# Side-chain substitutions in a minibinder against a DUF4265 domain

The starting design is a helical minibinder of 73 residues, modelled against a DUF4265 domain-containing protein from Burkholderiaceae. All structures and binding changes described here come from computational prediction, and none is measured.

Target sequence: MSYEYSIRLDSGKHSADNVMSELRRGPIIVYEKDNCIALKDPKSLNTWAYDLRVFKVGENELLLEITNATNDLYESIRSALPSGYSITEVEDEDELSLAQIFRLI

Starting binder sequence: SNPRFERAIALLIQTYTAFRQGASASEIMSLVEQVVREKNKLPPEQRRIIQRLLFALLRYIADEQEARDAEQQ

Modelled complex:
């Protein structure tokens, strides 16, 4: 079971390309293509191929699929995101914080 | 029903078809961006439907590409 979120970046400040570039610098990539990065926390003991995926879908929008939330993954995503974004859950469009979607609060 | 919603559906189908026919990553991304632009103009209920379908399509594409890359090793 995975959870799905939309991340919208404030227009005119930072692009989804910048976020993807920051994620590509991280050491926990298990798969990447031009518009998709899959990450797995090396401390994860589950048998899944990845813990989360990030998809670029536009200049200012990313989609985030989370299968397993960890604090290290939270820090990786947080470090890659600029200030000035919002997150909504795809199913009901509830707005959530990054800490909420990683279950830290 | 809503012509913008129908256009977003058609774009999703076009994206899927293009992927199946071997379209470039750039061509796929251009179509995905068009889906996003159309969905952002829809009322919330229709936007959620398109967003779910887009997410499902992107997962399908990623899974297929991962499988193809694994077969080439």
């Amino acid at each position: 079971m995975s959870y799905e979120y939309s991340i919208r970046l404030d227009s005119g400040k930072h692009s989804a390309d910048n976020v993807m570039s920051e994620l590509r610098r991280g050491p926990i990539i298990v798969y990447e293509k031009d518009n998709c990065i899959a990450l797995k926390d090396p401390k994860s003991l589950n048998t899944w191929a990845y813990d989360l995926r990030v998809f670029k879908v536009g200049e200012n929008e990313l989609l985030l699929e989370i299968t397993n939330a960890t604090n290290d993954l939270y820090e990786s995503i947080r470090s890659a995101l600029p200030s000035g974004y919002s997150i909504t859950e795809v199913e009901d469009e509830d707005e959530l914080s990054l800490a909420q979607i990683f279950r830290l609060i | 029903s809503n012509p913008r919603f129908e256009r977003a559906i058609a774009l999703l189908i076009q994206t899927y078809t293009a992927f199946r026919q071997g379209a470039s990553a750039s061509e796929i991304m251009s179509l995905v961006e068009q889906v996003v632009r159309e969905k952002n103009k829809l009322p919330p209920e229709q936007r959620r439907i398109i967003q779910r379908l887009l997410f499902a399509l992107l997962r399908y594409i990623a899974d297929e590409q991962e499988a193809r890359d694994a077969e080439q090793q």

The binder lays its second and third helices across the target's β-strands and adjoining loops. On helix 2, Met29, Val32 and Val36 gather around target Val57. On helix 3, Phe55 rests among target Glu4, Phe55, Leu63, Leu64, Glu65 and Val90. Nearer the start of that helix, binder arginines pair with target Glu91 and Glu93, while its far end reaches target Tyr31, Lys33 and Arg53.

Each variant is built on, and compared with, the best design so far, called the template.

## Q65M and E66G

Binder Gln65 lies against target Lys33. Its neighbour Glu66 forms a salt bridge with target Arg53, and both packs against and makes a backbone hydrogen bond to target Tyr31. Replacing them with methionine and glycine greatly reduces predicted binding.

Met65 still meets Lys33, but Gly66 only grazes Tyr31, and binder Asp69 loses its hydrogen bond to that tyrosine. Glycine may loosen the end of the helix, although its effect cannot be separated from that of the methionine.

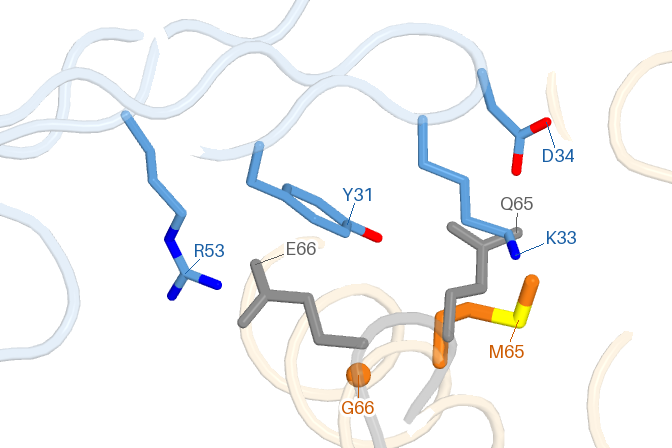
Q65M and E66G near target Tyr31, Lys33, Asp34 and Arg53, with old side chains in gray, new ones in orange and target residues in blue. The close-ups each come from a single predicted structure, whose polar contacts are dashed; the text goes by what most predictions agree on, which may be fewer bonds.

## E33K

Glu33 on binder helix 2 makes only glancing contact with target Lys56, Val57 and Gly58. Reversing its charge is expected to hurt badly.

The new lysine scarcely reaches Val57, and distant contacts disappear, including the salt bridge from binder Arg52 to target Glu91. Repulsion from target Lys56 plausibly disturbs the seating of the whole binder.

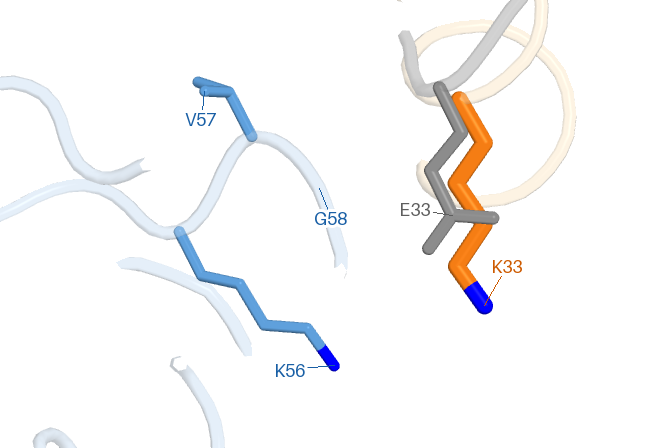
E33K beside target Lys56, Val57 and Gly58.

## M29Q

Binder Met29, which rests against target Asn35, Lys56 and Val57, becomes glutamine. Predicted binding is improved, and this variant becomes the template.

Gln29 keeps the packing against Asn35 and hydrogen-bonds both to that residue and to the backbone of Lys56. An amide of similar length to methionine probably helps by satisfying polar groups at the strand's edge. Elsewhere, binder Asn40 gains a hydrogen bond to target Glu61, while the Arg52 salt bridge to target Glu91 lapses.

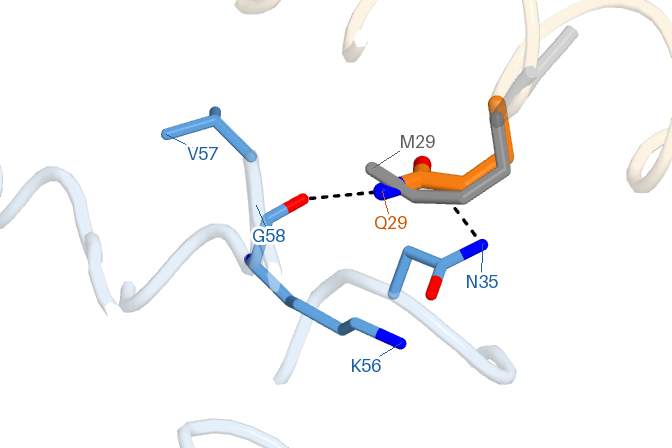
M29Q with target Asn35, Lys56, Val57 and Gly58.

## N40D and Q51L

In the template, binder Asn40 hydrogen-bonds to target Arg8 and Glu61, and binder Gln51 hydrogen-bonds to Glu61 while touching target Val90. The pair N40D and Q51L is expected to help, and both substitutions are carried forward.

Asp40 forms a salt bridge with Arg8, at the price of lying near the like charge of Glu61. Leu51 trades its predecessor's hydrogen bond for nonpolar contact with target Leu63 as well as Val90. Either the ion pair or the wider hydrophobic patch could account for the gain.

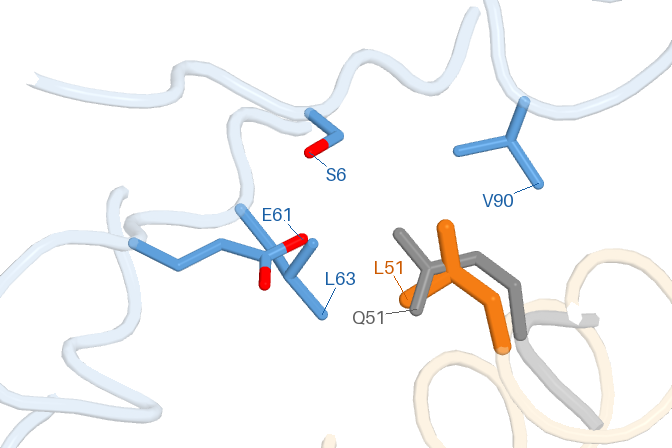
Q51L among target Ser6, Glu61, Leu63 and Val90.

## V36K, L51M and R59K

Binder Val36 touches target Val57, and Leu51 touches target Leu63 and Val90. Binder Arg59 pairs with target Glu4 and Glu65 but sits close to the positive Arg53. With all three substituted, predicted binding is essentially unchanged, so the template stays.

Lys36 exchanges Val57 for contact with target Gly58 and a salt bridge to Glu61, though it approaches Arg8. Met51 packs much as leucine does, and Lys59 keeps the Glu4 bridge while lying against target Phe55 and Glu65. These changes may be individually mild or may offset one another.

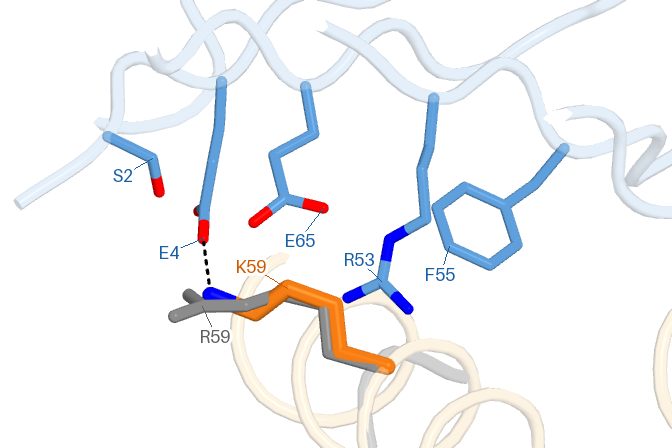
R59K with target Ser2, Glu4, Arg53, Phe55 and Glu65.

## R59K, E66A and R68E

Here the substitution of binder Arg59, the partner of target Glu4 and Glu65, accompanies two others on helix 3. Glu66 now only packs against target Tyr31, and Arg68 has no lasting contact with the target. The combination improves predicted binding and supplies the new template.

Lys59 again bridges to Glu4 and rests on target Phe55 and Glu65, without the close approach to Arg53. Ala66 packs on Tyr31 with a backbone hydrogen bond, binder Gln65 gains a hydrogen bond to target Asp34, and Glu68 makes no steady contact. Alanine favors helices where glycine does not, which may explain the contrast with the E66G variant, but no single substitution can be credited.

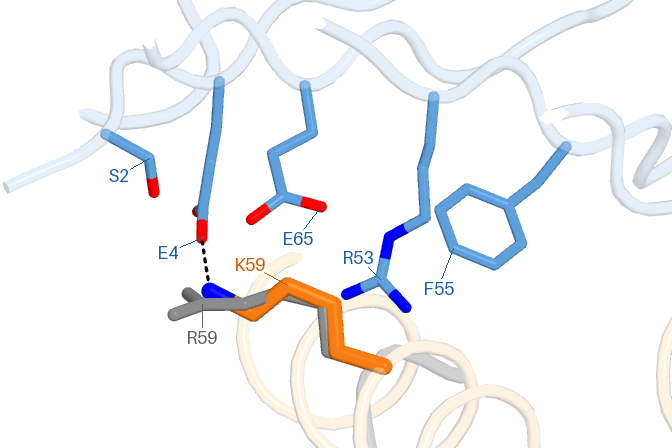
R59K in this variant, alongside target Ser2, Glu4, Arg53, Phe55 and Glu65.

## F55Y

Binder Phe55 occupies the centre of the interface, against target Glu4, Phe55, Leu63, Leu64, Glu65 and Val90. Adding a hydroxyl to its ring causes a large fall in predicted binding.

Tyr55 keeps only Leu63 and Val90 of those partners and shifts toward target Val57. Binder Gln29 also loses its hydrogen bond to the target backbone, and Leu51 leaves Leu63. The site seems unable to accommodate a polar group at the ring's tip.

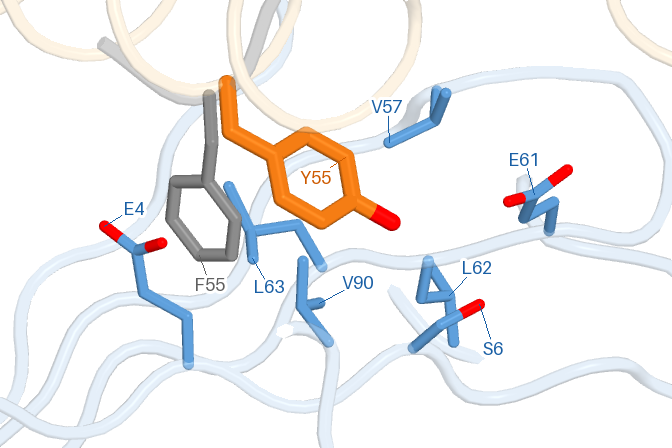
F55Y amid target Glu4, Ser6, Val57, Glu61, Leu62, Leu63 and Val90.

## L58Q

Leu58 of the binder leans on target Phe55. Glutamine in its place is expected neither to help nor to hurt, and is not retained.

Gln58 preserves that contact and adds target Val57, while binder Arg47 loses its salt bridge to target Glu93 and Leu51 slips off Leu63. The position apparently tolerates a polar group on a side chain that still packs.

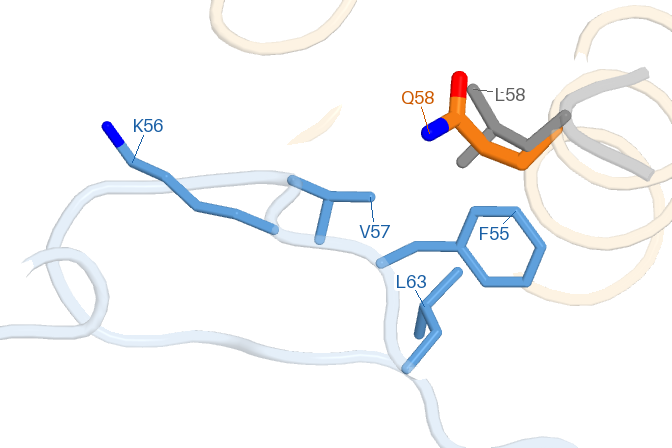
L58Q next to target Phe55, Lys56, Val57 and Leu63.

## K39V and R47F

Binder Lys39 forms a salt bridge with target Glu61, close to Arg8, and binder Arg47 forms one with target Glu93. When they become valine and phenylalanine, predicted binding is sharply reduced.

Val39 has no stable partner, and Phe47 only brushes Arg8 and Glu93. Removing both positive charges from this largely acidic edge of the site is the likely cause. The Arg47 bridge also vanishes in L58Q at no evident cost, so its loss alone may not be decisive.

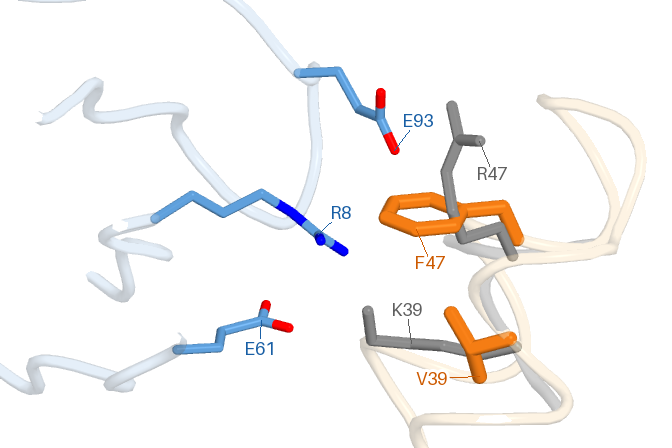
R47F and K39V near target Arg8, Glu61 and Glu93.

## F55W

Tryptophan replaces binder Phe55 in the central site around target Phe55, Leu63 and Val90. This substitution is expected to hurt, though less than tyrosine.

Trp55 retains all the phenylalanine's partners, but binder Lys59 no longer packs on target Phe55 or Glu65. The larger ring probably fits only by crowding its neighbour.

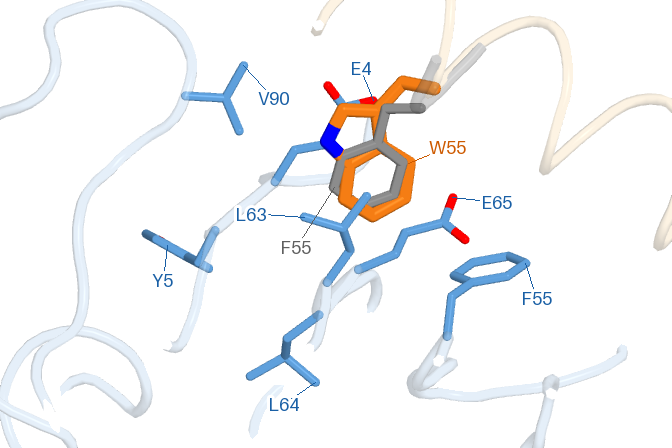
F55W surrounded by target Glu4, Tyr5, Phe55, Leu63, Leu64, Glu65 and Val90.

## V36A and D69N

Binder Val36 contacts target Val57, while Asp69 packs against target Tyr31 and Lys33, hydrogen-bonding to the first and forming a salt bridge with the second. V36A with D69N leaves predicted binding about level, and the template stands.

Ala36 still reaches Val57, which binder Glu33 now touches too. Asn69 is almost disengaged, suggesting that the aspartate's bonds are dispensable, at least in this combination.

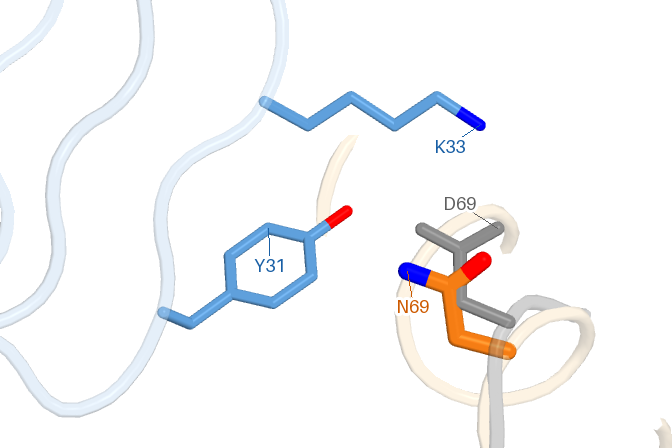
D69N beside target Tyr31 and Lys33.

## P44S and R52N

On binder helix 3, Pro44 just grazes target Glu93, and Arg52 lies against target Val90. Serine and asparagine at these positions bring no appreciable change in predicted binding, and neither is kept.

Ser44 hydrogen-bonds to Glu93, whereas Asn52 hardly reaches target Glu4 or Val90. A small gain may cancel a small loss, or both contacts may matter little.

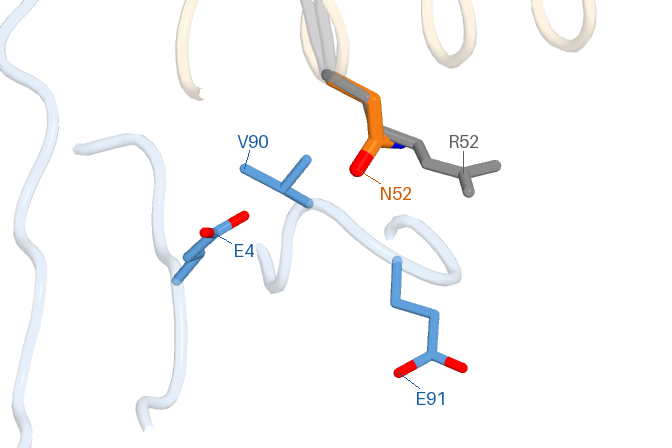
R52N with target Glu4, Val90 and Glu91.

## Q29F and L51Q

Binder Gln29 hydrogen-bonds to target Asn35 and the Lys56 backbone, and Leu51 covers target Leu63 and Val90. With phenylalanine at 29 and glutamine restored at 51, predicted binding is much the same, so the template remains.

Phe29 spreads across target Asn35, Lys56, Val57 and Gly58, and Gln51 regains its hydrogen bond to target Glu61. Broad packing may substitute for hydrogen bonding at 29, and the reverse may hold at 51, although the paired change leaves this uncertain.

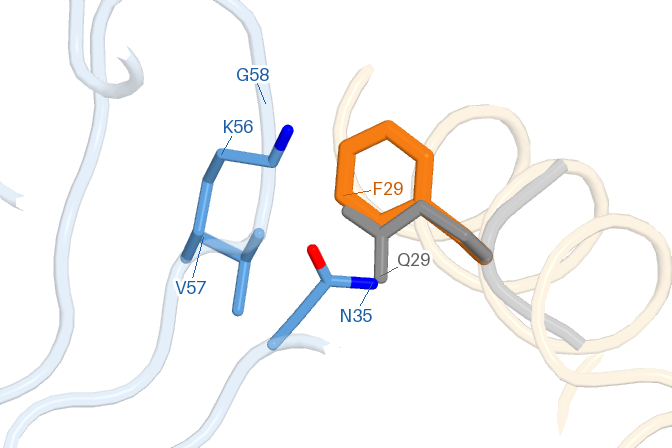
Q29F against target Asn35, Lys56, Val57 and Gly58.

## E6R, T15I and T17I

Glu6, Thr15 and Thr17 belong to binder helix 1, and none has a persistent contact with the target. Their replacement leaves predicted binding effectively unaltered, and the variant is set aside.

The arginine and both isoleucines likewise stay clear of the target, consistent with a mainly structural role for this helix.

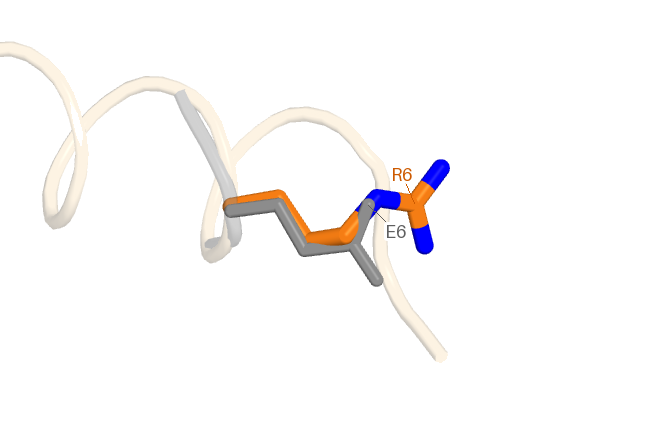
E6R, with no target residue close enough to be drawn.

## P44T

Binder Pro44, in marginal contact with target Glu93, becomes threonine. Predicted binding holds steady, and the proline stays in the template.

Thr44 touches Glu93 just as lightly. Together with the serine variant, this suggests a permissive position at the rim.

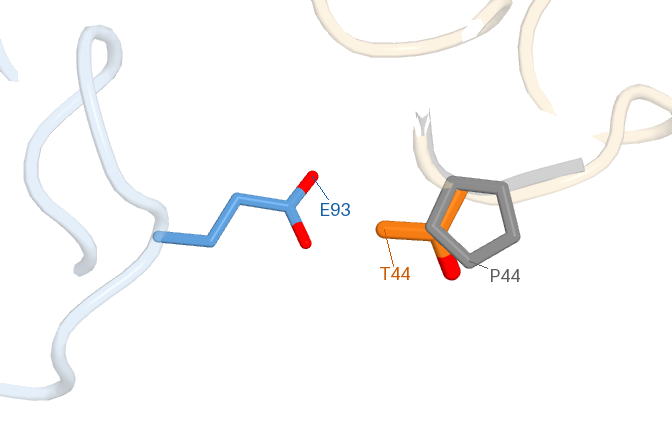
P44T near target Glu93.

## E33D, V36F and D69S

In the current template, binder Glu33 forms a salt bridge with target Lys56 and packs on Gly58. Binder Val36 meets target Val57, and Asp69 engages target Tyr31 and Lys33. Substituting all three is expected to hurt substantially.

The shorter Asp33 loses the bridge, and Ser69 keeps only a faint contact with Tyr31. Phe36 extends from Val57 to target Glu61, whose salt bridge with binder Lys39 disappears. Since D69N is tolerated, the helix 2 substitutions are the likelier causes, though neither is tested alone.

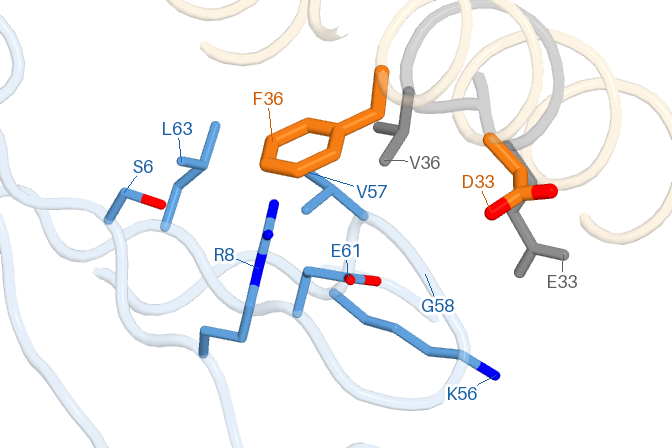
V36F and E33D with target Ser6, Arg8, Lys56, Val57, Gly58, Glu61 and Leu63.

## A62S

Binder Ala62 sits against target Phe55. Serine makes no real difference to predicted binding and is not adopted.

Ser62 keeps that contact and hydrogen-bonds to target Arg53, while binder Lys59 gains contact with Arg53 and a salt bridge to target Glu65. The added contacts do not explain the flat result.

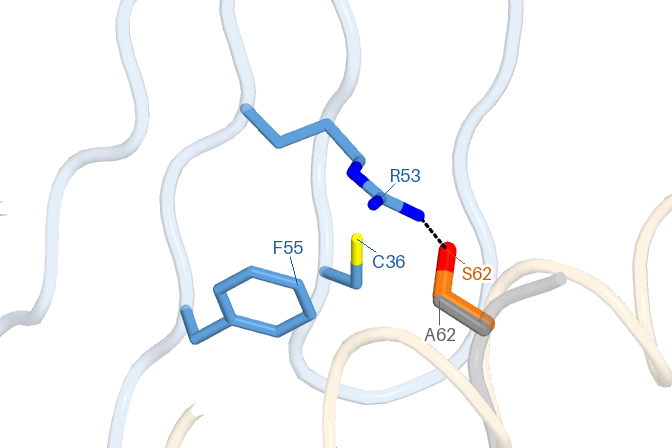
A62S beside target Cys36, Arg53 and Phe55.

## The best design and what the target favors

The best design carries M29Q, N40D, Q51L, R59K, E66A and R68E. Its predicted binding is much better than that of the starting design, and its interface is modelled with confidence.

Best binder sequence: SNPRFERAIALLIQTYTAFRQGASASEIQSLVEQVVREKDKLPPEQRRIILRLLFALLKYIADEQAAEDAEQQ

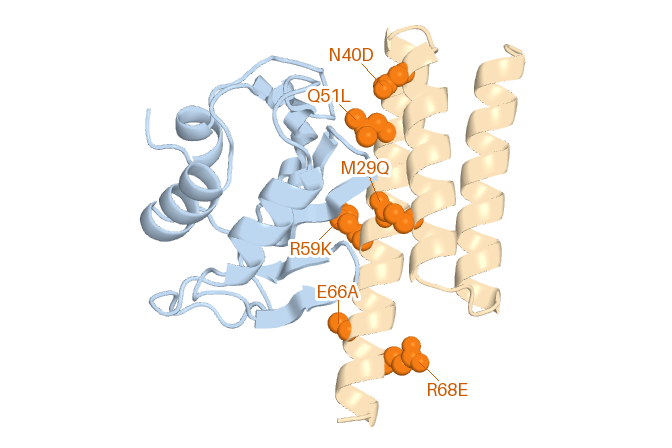
The whole final complex, with the target in pale blue, the binder in pale orange and side chains that differ from the start as orange spheres.

The predictions favor phenylalanine at binder position 55, seated among target Phe55, Leu63 and Val90, over either tyrosine or tryptophan. Around it, Leu51, Leu58 and Ala62 provide packing but tolerate some polar replacements, and Lys59 pairs with target Glu4.

On binder helix 2, they favor glutamine over methionine at 29, facing target Asn35 and the Lys56 backbone, with phenylalanine a possible alternative. Position 33 prefers glutamate, long enough to reach target Lys56, and small nonpolar residues at 32 and 36 suit target Val57. Binder Lys39 and Asp40 complement target Glu61 and Arg8, Arg47 and Arg48 meet target Glu93, and alanine at 66 fits against target Tyr31. Binder position 44 and the sampled sites on helix 1 appear comparatively free.

The predictions argue most directly against a positive charge at binder position 33 and a hydroxyl or larger ring at 55. On the weaker evidence of combined substitutions, they also disfavor glycine at 66, aspartate at 33 together with an aromatic ring at 36, and hydrophobic replacement of both Lys39 and Arg47.